The site on this KTSC domain-containing protein from Bacteroidales posed a mixed chemical problem. Aromatic rings lay beside arginines and small polar loop residues, so a binder had to cover greasy surface without stranding charged or hydrogen-bonding groups away from water.

The target sequence was: MGVGMGFIQVYNSNLKHVATKDRKEVFTSPYANLRGNSPVVGYEIEATRITVWFKGGKPYSYSYNKAGRENVEEMKRLAKNGAGLSAYITRNVRFLYD

The starting antibody Fv was: VH: QVQLQESGPGLVKPSETLSLTCTVSGFSDYLIEDHWVRQAPGKGLEWLGVILSEGDPDYNTPFTSRLTISVDTSKNQFSLKLSSVTAADTAVYYCARIIFPSEHHWGQGTLVTVSS VL: EIVLTQSPDFQSVTPKEKVTITCRASQSINNVLHWYQQKPDQSPKLLIKHASTLESGIPSRFSGSGSGTDFTLTINSLEAEDAATYYCQQDFRSPLTFGQGTKLEIK

Co-folded model of the target and the binder:
């Protein structure tokens, strides 16, 4: 997985986001974790879905069909802000993953 | 195995603050909810509140002015403080952790008596 | 707040008979309803989660059903060790609430 990756990353900053397309275990966007204590490490935003990666666990997807449009869009906003996403999941979409 | 243990004084005087700590062992990092529940002698279970992974608490309505739930991640502990206690706060206090999506773990409970 | 109302409050039952306990929610909670067993001087023990999923290590004589507002816990062949108080609990919406409890005694 890591390639001779150390030096490849230096020369090709765009490879970081392309490499995630073929890997279910790798997120495309790191979660800023501004509070410092969130279990969320990363996310991936699509038109009608957000996928969230947790420390030590598998990713979970939340789609319009299961979690609802309002929830999914708020999760996208919180993911990009880097705070509050895990609390939102617990309070609003606890079991509404795909 | 995840295990939870309540600790703190078993006797608290009226008008003072009830303070309890729940210590968690055997757990890996993940998305969690840390709950406090109590049961007065001979009565049913009453949910007090929860603290979420980002330290974001939510309290049952009657307790919003008196209850503080906090977390110390370095010690893998979470705590309850209930201020201005009366005899009505005498109960067995339980801590509980829910590990996402639905793994439930309870402490053994600790009796706190509020008496002069 | 979502109120959970259990029925009955108390029941004295004969071993090996079928026991049914109901829990009604004041509004829909989908399937987010759990059943606990509590024996004297013990912490609550999870029996059934999400209305119908049997917790690991719980005897198969316990089962749960329902969705929305009406839920049932069934003990198909009661054993003496099943004498306890049973609680339903919802965590669909804060605040989390418990039913008032159903005490089962063995004749």
């Amino acid at each position: 997985m890591g390639v001779g990756m150390g030096f490849i990353q230096v020369y090709n900053s765009n490879l970081k986001h392309v490499a995630t397309k073929d890997r279910k275990e790798v997120f495309t966007s790191p979660y800023a974790n501004l509070r410092g204590n969130s279990p969320v490490v990363g996310y991936e935003i699509e038109a009608t879905r957000i996928t969230v990666w947790f420390k030590g666990g598998k990713p979970y997807s939340y789609s319009y069909n299961k979690a609802g449009r309002e929830n999914v869009e708020e999760m996208k906003r919180l993911a990009k802000n880097g705070a509050g996403l895990s609390a939102y999941i617990t309070r609003n979409v606890r079991f509404l993953y795909d | 195995q995840v295990q939870l243990q309540e600790s703190g004084p078993g006797l608290v005087k009226p008008s003072e603050t009830l303070s309890l700590t729940c210590t968690v062992s055997g757990f890996s990092d993940y998305l969690i909810e840390d709950h406090w529940v109590r049961q007065a002698p001979g009565k049913g279970l009453e949910w007090l509140g929860v603290i979420l992974s980002e330290g974001d608490p939510d309290y049952n309505t009657p307790f919003t002015s008196r209850l503080t739930i906090s977390v110390d991640t370095s010690k893998n502990q979470f705590s309850l403080k209930l201020s201005s206690v009366t005899a009505a706060d005498t109960a067995v206090y339980y801590c509980a952790r829910i590990i996402f999506p639905s793994e439930h773990h309870w402490g053994q409970g600790t009796l706190v008596t509020v008496s002069s | 707040e979502i109120v959970l109302t259990q029925s009955p409050d108390f029941q004295s039952v004969t071993p090996k008979e079928k026991v049914t306990i109901t829990c009604r929610a004041s509004q829909s909670i989908n399937n987010v309803l759990h059943w606990y067993q509590q024996k004297p001087d013990q912490s609550p023990k999870l029996l059934i989660k999400h209305a119908s999923t049997l917790e690991s290590g719980i005897p198969s004589r316990f089962s749960g059903s329902g969705s929305g507002t009406d839920f049932t816990l069934t003990i198909n062949s009661l054993e003496a060790e099943d004498a306890a108080t049973y609680y339903c609990q919802q965590d669909f919406r804060s605040p989390l609430t418990f039913g008032q409890g159903t005490k089962l005694e063995i004749k």

Nothing here was measured; all structures and outcomes were predicted. Binder residues carry the label VH or VL, unlabelled residues belong to the target, and numbering is sequential along each chain. Each design was made from the best one so far, called the template.

## Design 1: VH Glu54 to Gln

Replacing VH Glu54 with Gln produced far weaker predicted binding. The glutamate, in CDR-H2, had formed a salt bridge with Arg35 and hydrogen bonds to Tyr31, Ser38 and the backbone of Gly84. The new design could not be placed confidently on the target. Glutamine has nearly the same shape but no charge, which suggested that this polar patch needed the carboxylate.

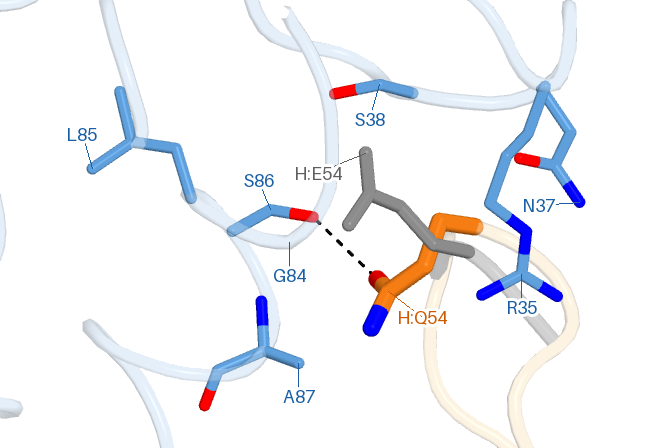
VH Glu54 to Gln, with the old side chain gray, the new one orange, and target residues including Arg35, Ser38 and Gly84 blue. In every panel, a dashed line is a polar contact in that particular model; the text goes by what most predictions agree on, which may be fewer bonds.

## Design 2: VH Glu54 to Leu

With VH Glu54 changed to Leu, predicted affinity fell far below the template's. Again no reliable binding geometry emerged. Leucine can form neither a salt bridge nor side-chain hydrogen bonds, and hydrophobic bulk was apparently no substitute.

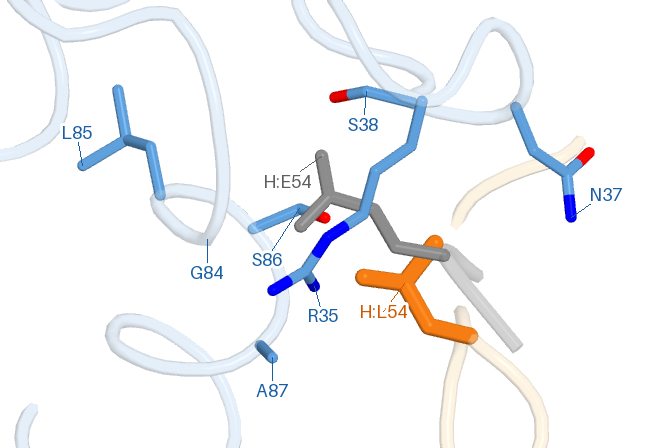
VH Glu54 to Leu beside Arg35, Asn37, Ser38 and Gly84.

## Design 3: VH Tyr30 to Gly and VL Asn30 to Leu

Relative to the template, VH Tyr30 to Gly with VL Asn30 to Leu made a far better predicted binder. The tyrosine had rested against Phe54, Gly56 and Gly57, whereas glycine formed a backbone-to-backbone hydrogen bond with Lys55, perhaps because CDR-H1 could now approach more closely. The VL leucine only grazed Leu96, where asparagine had made no lasting contact.

Elsewhere, VH Asp58 gained a salt bridge with Arg91 and VH Phe100 reached Phe95, while VH Pro101 left Tyr97. Neither replacement could be credited alone, and both entered the template.

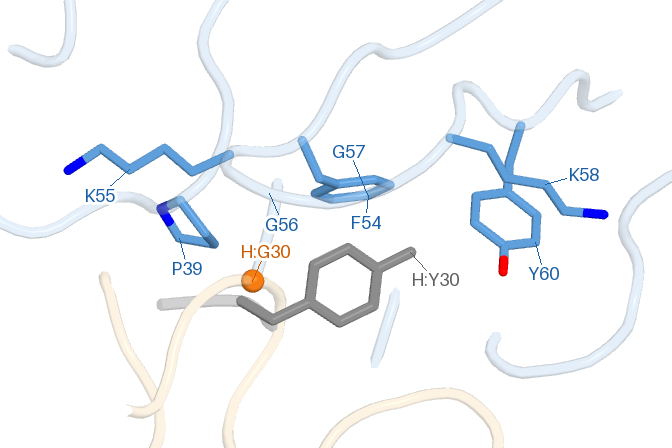
VH Tyr30 to Gly beside Phe54, Lys55, Gly56 and Gly57.

## Design 4: VH Phe100 to Gly

Predicted affinity after VH Phe100 to Gly was greatly reduced. This CDR-H3 ring had nestled among Tyr60, Phe95 and Tyr97, and glycine kept none of those contacts. VH Pro101 came against Phe95, but probably could not cover the aromatic cluster as a large, flat ring did.

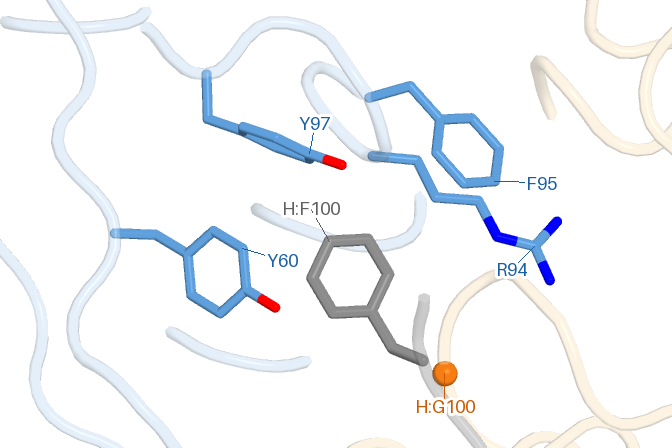
VH Phe100 to Gly beside Tyr60, Arg94, Phe95 and Tyr97.

## Design 5: VH Gly30 to Lys and VH Glu33 to Val

The design combining VH Gly30 to Lys and VH Glu33 to Val was predicted to be much the weaker binder. Lysine gave up the backbone hydrogen bond with Lys55 and merely brushed the target. Valine stayed against Thr90 but lacked the glutamate's salt bridge with Arg94. CDR-H3 contacts also rearranged, and VL Asp91 lost its backbone hydrogen bond to Arg94. Either replacement, or both, could have been responsible.

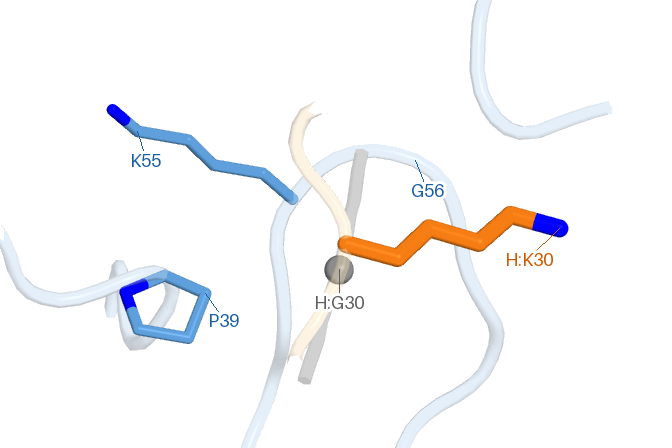
VH Gly30 to Lys beside Pro39, Lys55 and Gly56.

## Design 6: VH Glu54 to Leu

On the current template, VH Glu54 to Leu produced far weaker computed binding. Here the glutamate side chain had hydrogen-bonded to Ser38, Ser86 and the Gly84 backbone, and without it no dependable complex was found. The replacements from design 3 evidently had not made this polar network dispensable.

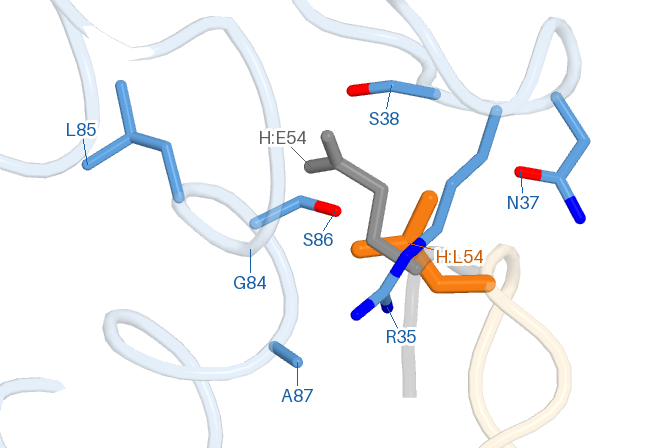
VH Glu54 to Leu beside Arg35, Ser38, Gly84 and Ser86.

## Design 7: VH Gly30 to Leu and VL Asp91 to Tyr

With VH Gly30 to Leu and VL Asp91 to Tyr, modelled affinity decreased relative to the template. Leucine traded the Lys55 backbone bond for contact with Phe54. Tyrosine, in CDR-L3, kept the backbone hydrogen bond to Arg94 and reached Phe95, but gave up the salt bridge. Added packing may not have repaid the lost polar bonds, though the two effects could not be separated.

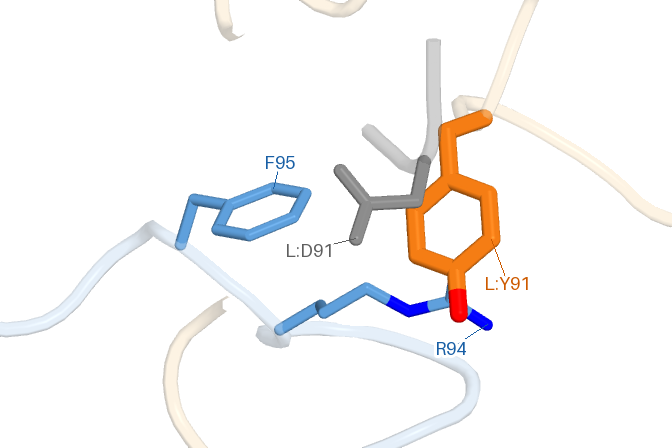
VL Asp91 to Tyr beside Arg94 and Phe95.

## Design 8: VH Asp58 to Glu and VL Val32 to Phe

Compared with the template, VH Asp58 to Glu with VL Val32 to Phe made a far poorer predicted binder. The longer acid still paired with Arg91, and phenylalanine lay against Phe95 as valine had. Both side chains grew, so crowding was possible, but the contacts did not explain the loss.

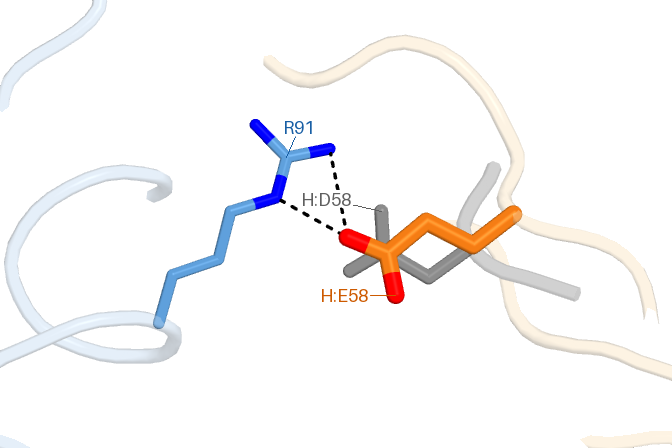
VH Asp58 to Glu beside Arg91.

## Design 9: VH Leu31 to Asp

Expected affinity after VH Leu31 to Asp was reduced. Leucine had leaned on Phe54 and Ser86, while aspartate sat against Pro39 and Phe54. Holding a charge against two nonpolar rings probably cost hydration without supplying a partner. Packing of VH Glu33 on Thr90 and VL Asp91 on Arg94 also disappeared.

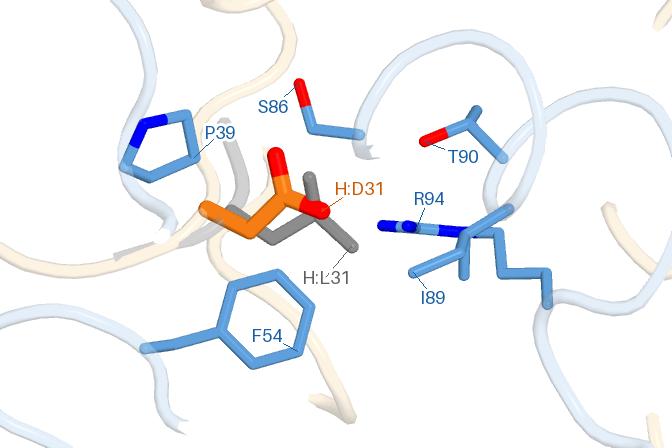
VH Leu31 to Asp beside Pro39, Phe54 and Ser86.

## Design 10: VH Ser53 to Ala

The VH Ser53 to Ala design was predicted to bind about as well as the template, which was retained. Serine had touched Pro39; alanine touched Asn37 as the binder shifted on the target. The hydroxyl therefore seemed to contribute little.

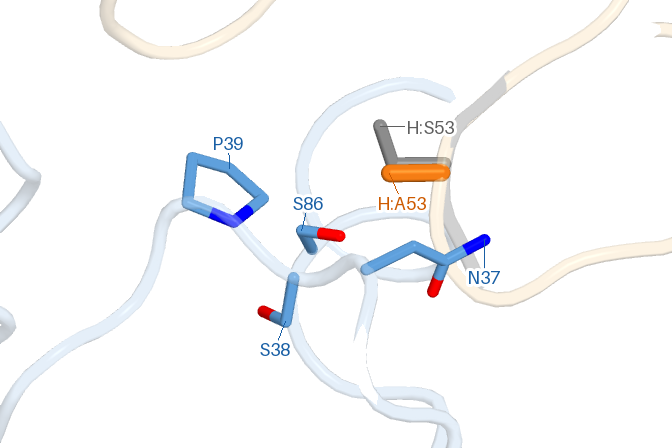
VH Ser53 to Ala beside Asn37, Ser38 and Pro39.

## Design 11: VL Ser94 to Leu

Changing VL Ser94 to Leu produced tighter predicted binding. Serine had made no persistent contact, whereas leucine reached lightly from CDR-L3 to Thr90 and Arg94. Nearby VL Phe92 gained contact with Phe95, although VH Glu33 no longer packed against Thr90, nor VL Asp91 against Arg94. The benefit may have come partly from resettling the loop. This design became the template.

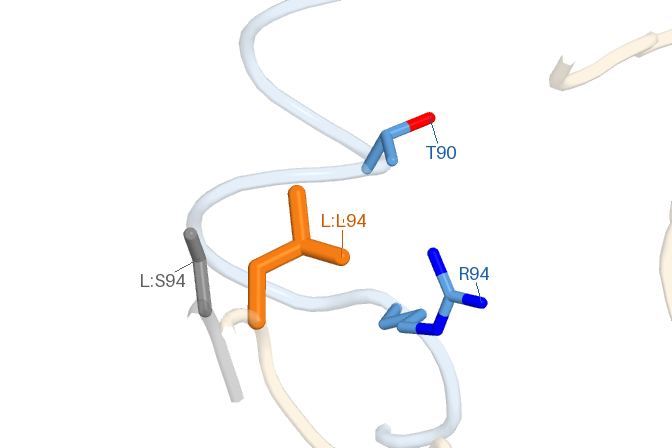
VL Ser94 to Leu beside the target's Thr90 and Arg94.

## Design 12: VL Arg93 to Lys

With VL Arg93 changed to Lys, computed affinity roughly matched the template's. Both side chains only skimmed Arg94, consistent with a peripheral position that tolerated an exchange of like charges. The replacement was not carried forward.

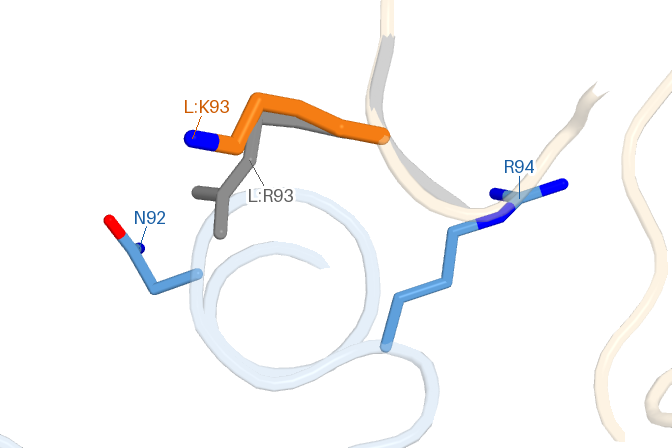
VL Arg93 to Lys beside Asn92 and Arg94.

## Design 13: VH Ser53 to Asp and VH Phe100 to Ile

Together, VH Ser53 to Asp and VH Phe100 to Ile made a far poorer predicted binder than the template. Aspartate stayed against Pro39 but lost a backbone hydrogen bond to Asn37. Isoleucine kept Arg94 and Phe95 but no longer reached Tyr60 or Tyr97. That echoed design 4 and suggested that the ring's reach mattered, although the added charge may also have hurt.

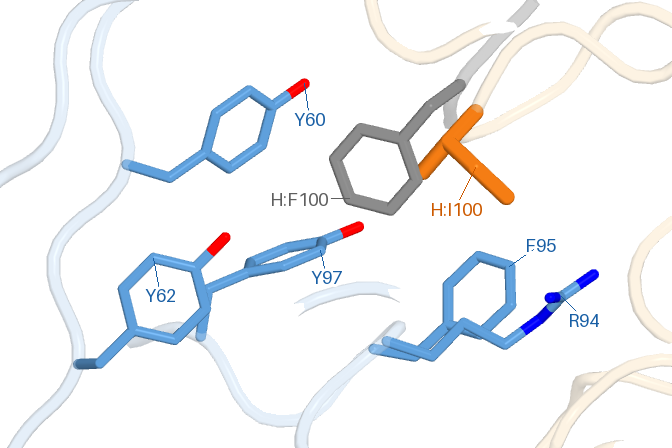
VH Phe100 to Ile beside Tyr60, Arg94, Phe95 and Tyr97.

## Design 14: VH Asp56 to Tyr and VL Leu94 to Ala

After VH Asp56 to Tyr and VL Leu94 to Ala, predicted affinity was reduced. Tyrosine exchanged a backbone hydrogen bond to Arg91 for a hydrogen bond to Arg35 and packing against Arg35, Gly84 and Ala87. Alanine fell out of steady contact, and VL Phe92 lost Phe95 and Leu96. Losses in CDR-L3 plausibly outweighed the tyrosine's new contacts, but neither replacement was tested alone.

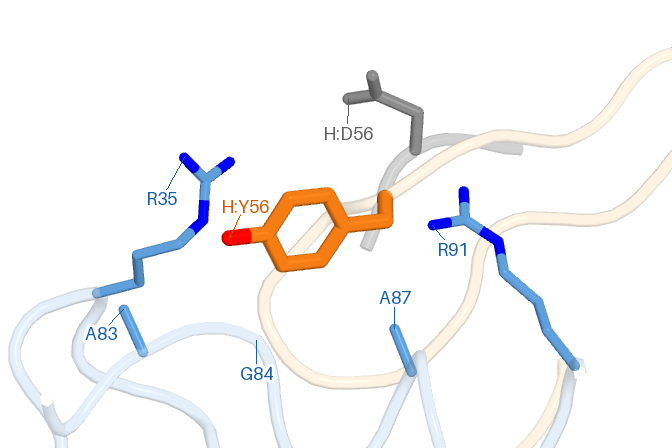
VH Asp56 to Tyr beside Arg35, Gly84, Ala87 and Arg91.

## Design 15: VH Glu33 to Thr

Built from the template, the VH Glu33 to Thr design was the stronger predicted binder and was carried forward. Threonine gave up the salt bridge with Arg94 and only lightly touched that residue and Thr90. VH Leu31 meanwhile left Pro39 and settled against Ser86 and Arg94. A small neutral side chain may have made room for that packing while avoiding the cost of burying a charge. The result also cast doubt on the lost salt bridge as the explanation for design 5.

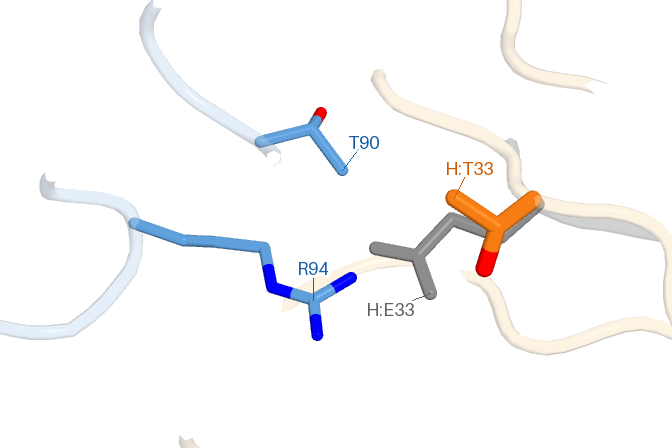
VH Glu33 to Thr beside Thr90 and Arg94.

## What the predictions favored

Design 15 was the best overall, with far better predicted binding than the start. It carried VH Tyr30 to Gly, VH Glu33 to Thr, VL Asn30 to Leu and VL Ser94 to Leu, and its interface was modelled with confidence.

Its sequence was: VH: QVQLQESGPGLVKPSETLSLTCTVSGFSDGLITDHWVRQAPGKGLEWLGVILSEGDPDYNTPFTSRLTISVDTSKNQFSLKLSSVTAADTAVYYCARIIFPSEHHWGQGTLVTVSS VL: EIVLTQSPDFQSVTPKEKVTITCRASQSILNVLHWYQQKPDQSPKLLIKHASTLESGIPSRFSGSGSGTDFTLTINSLEAEDAATYYCQQDFRLPLTFGQGTKLEIK

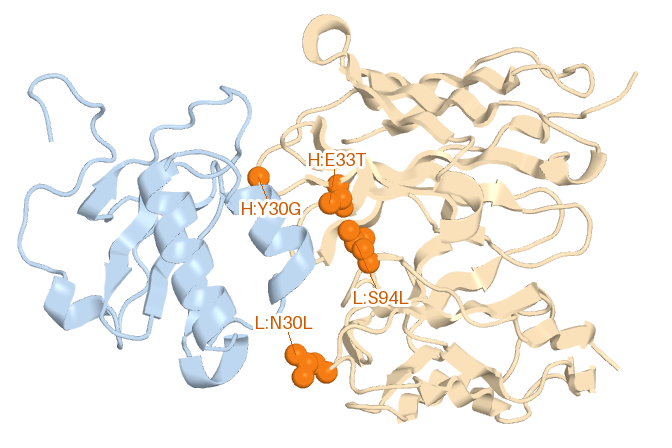
The whole final complex, with the target pale blue, the binder pale orange, and side chains that differ from the start as orange spheres.

The predictions most clearly favored glutamate at VH 54, in the polar patch around Arg35, Ser38 and Ser86, and phenylalanine at VH 100, across Tyr60, Phe95 and Tyr97. Single replacements also supported leucine at VH 31 and VL 94, and threonine over glutamate at VH 33. Less certainly, paired replacements favored glycine at VH 30 against the Lys55 backbone, aspartates at VH 58 and VL 91 facing Arg91 and Arg94, and a compact valine at VL 32. VH 53 and VL 93 tolerated conservative changes.

The changes to avoid, by these predictions, were neutralizing VH 54, removing the ring at VH 100 and placing an acid at VH 31. Extra bulk or a salt bridge did not guarantee a gain: the favored binder met the polar patch with a carboxylate, covered the aromatic surface with nonpolar side chains, and kept VH 30 and VH 33 small.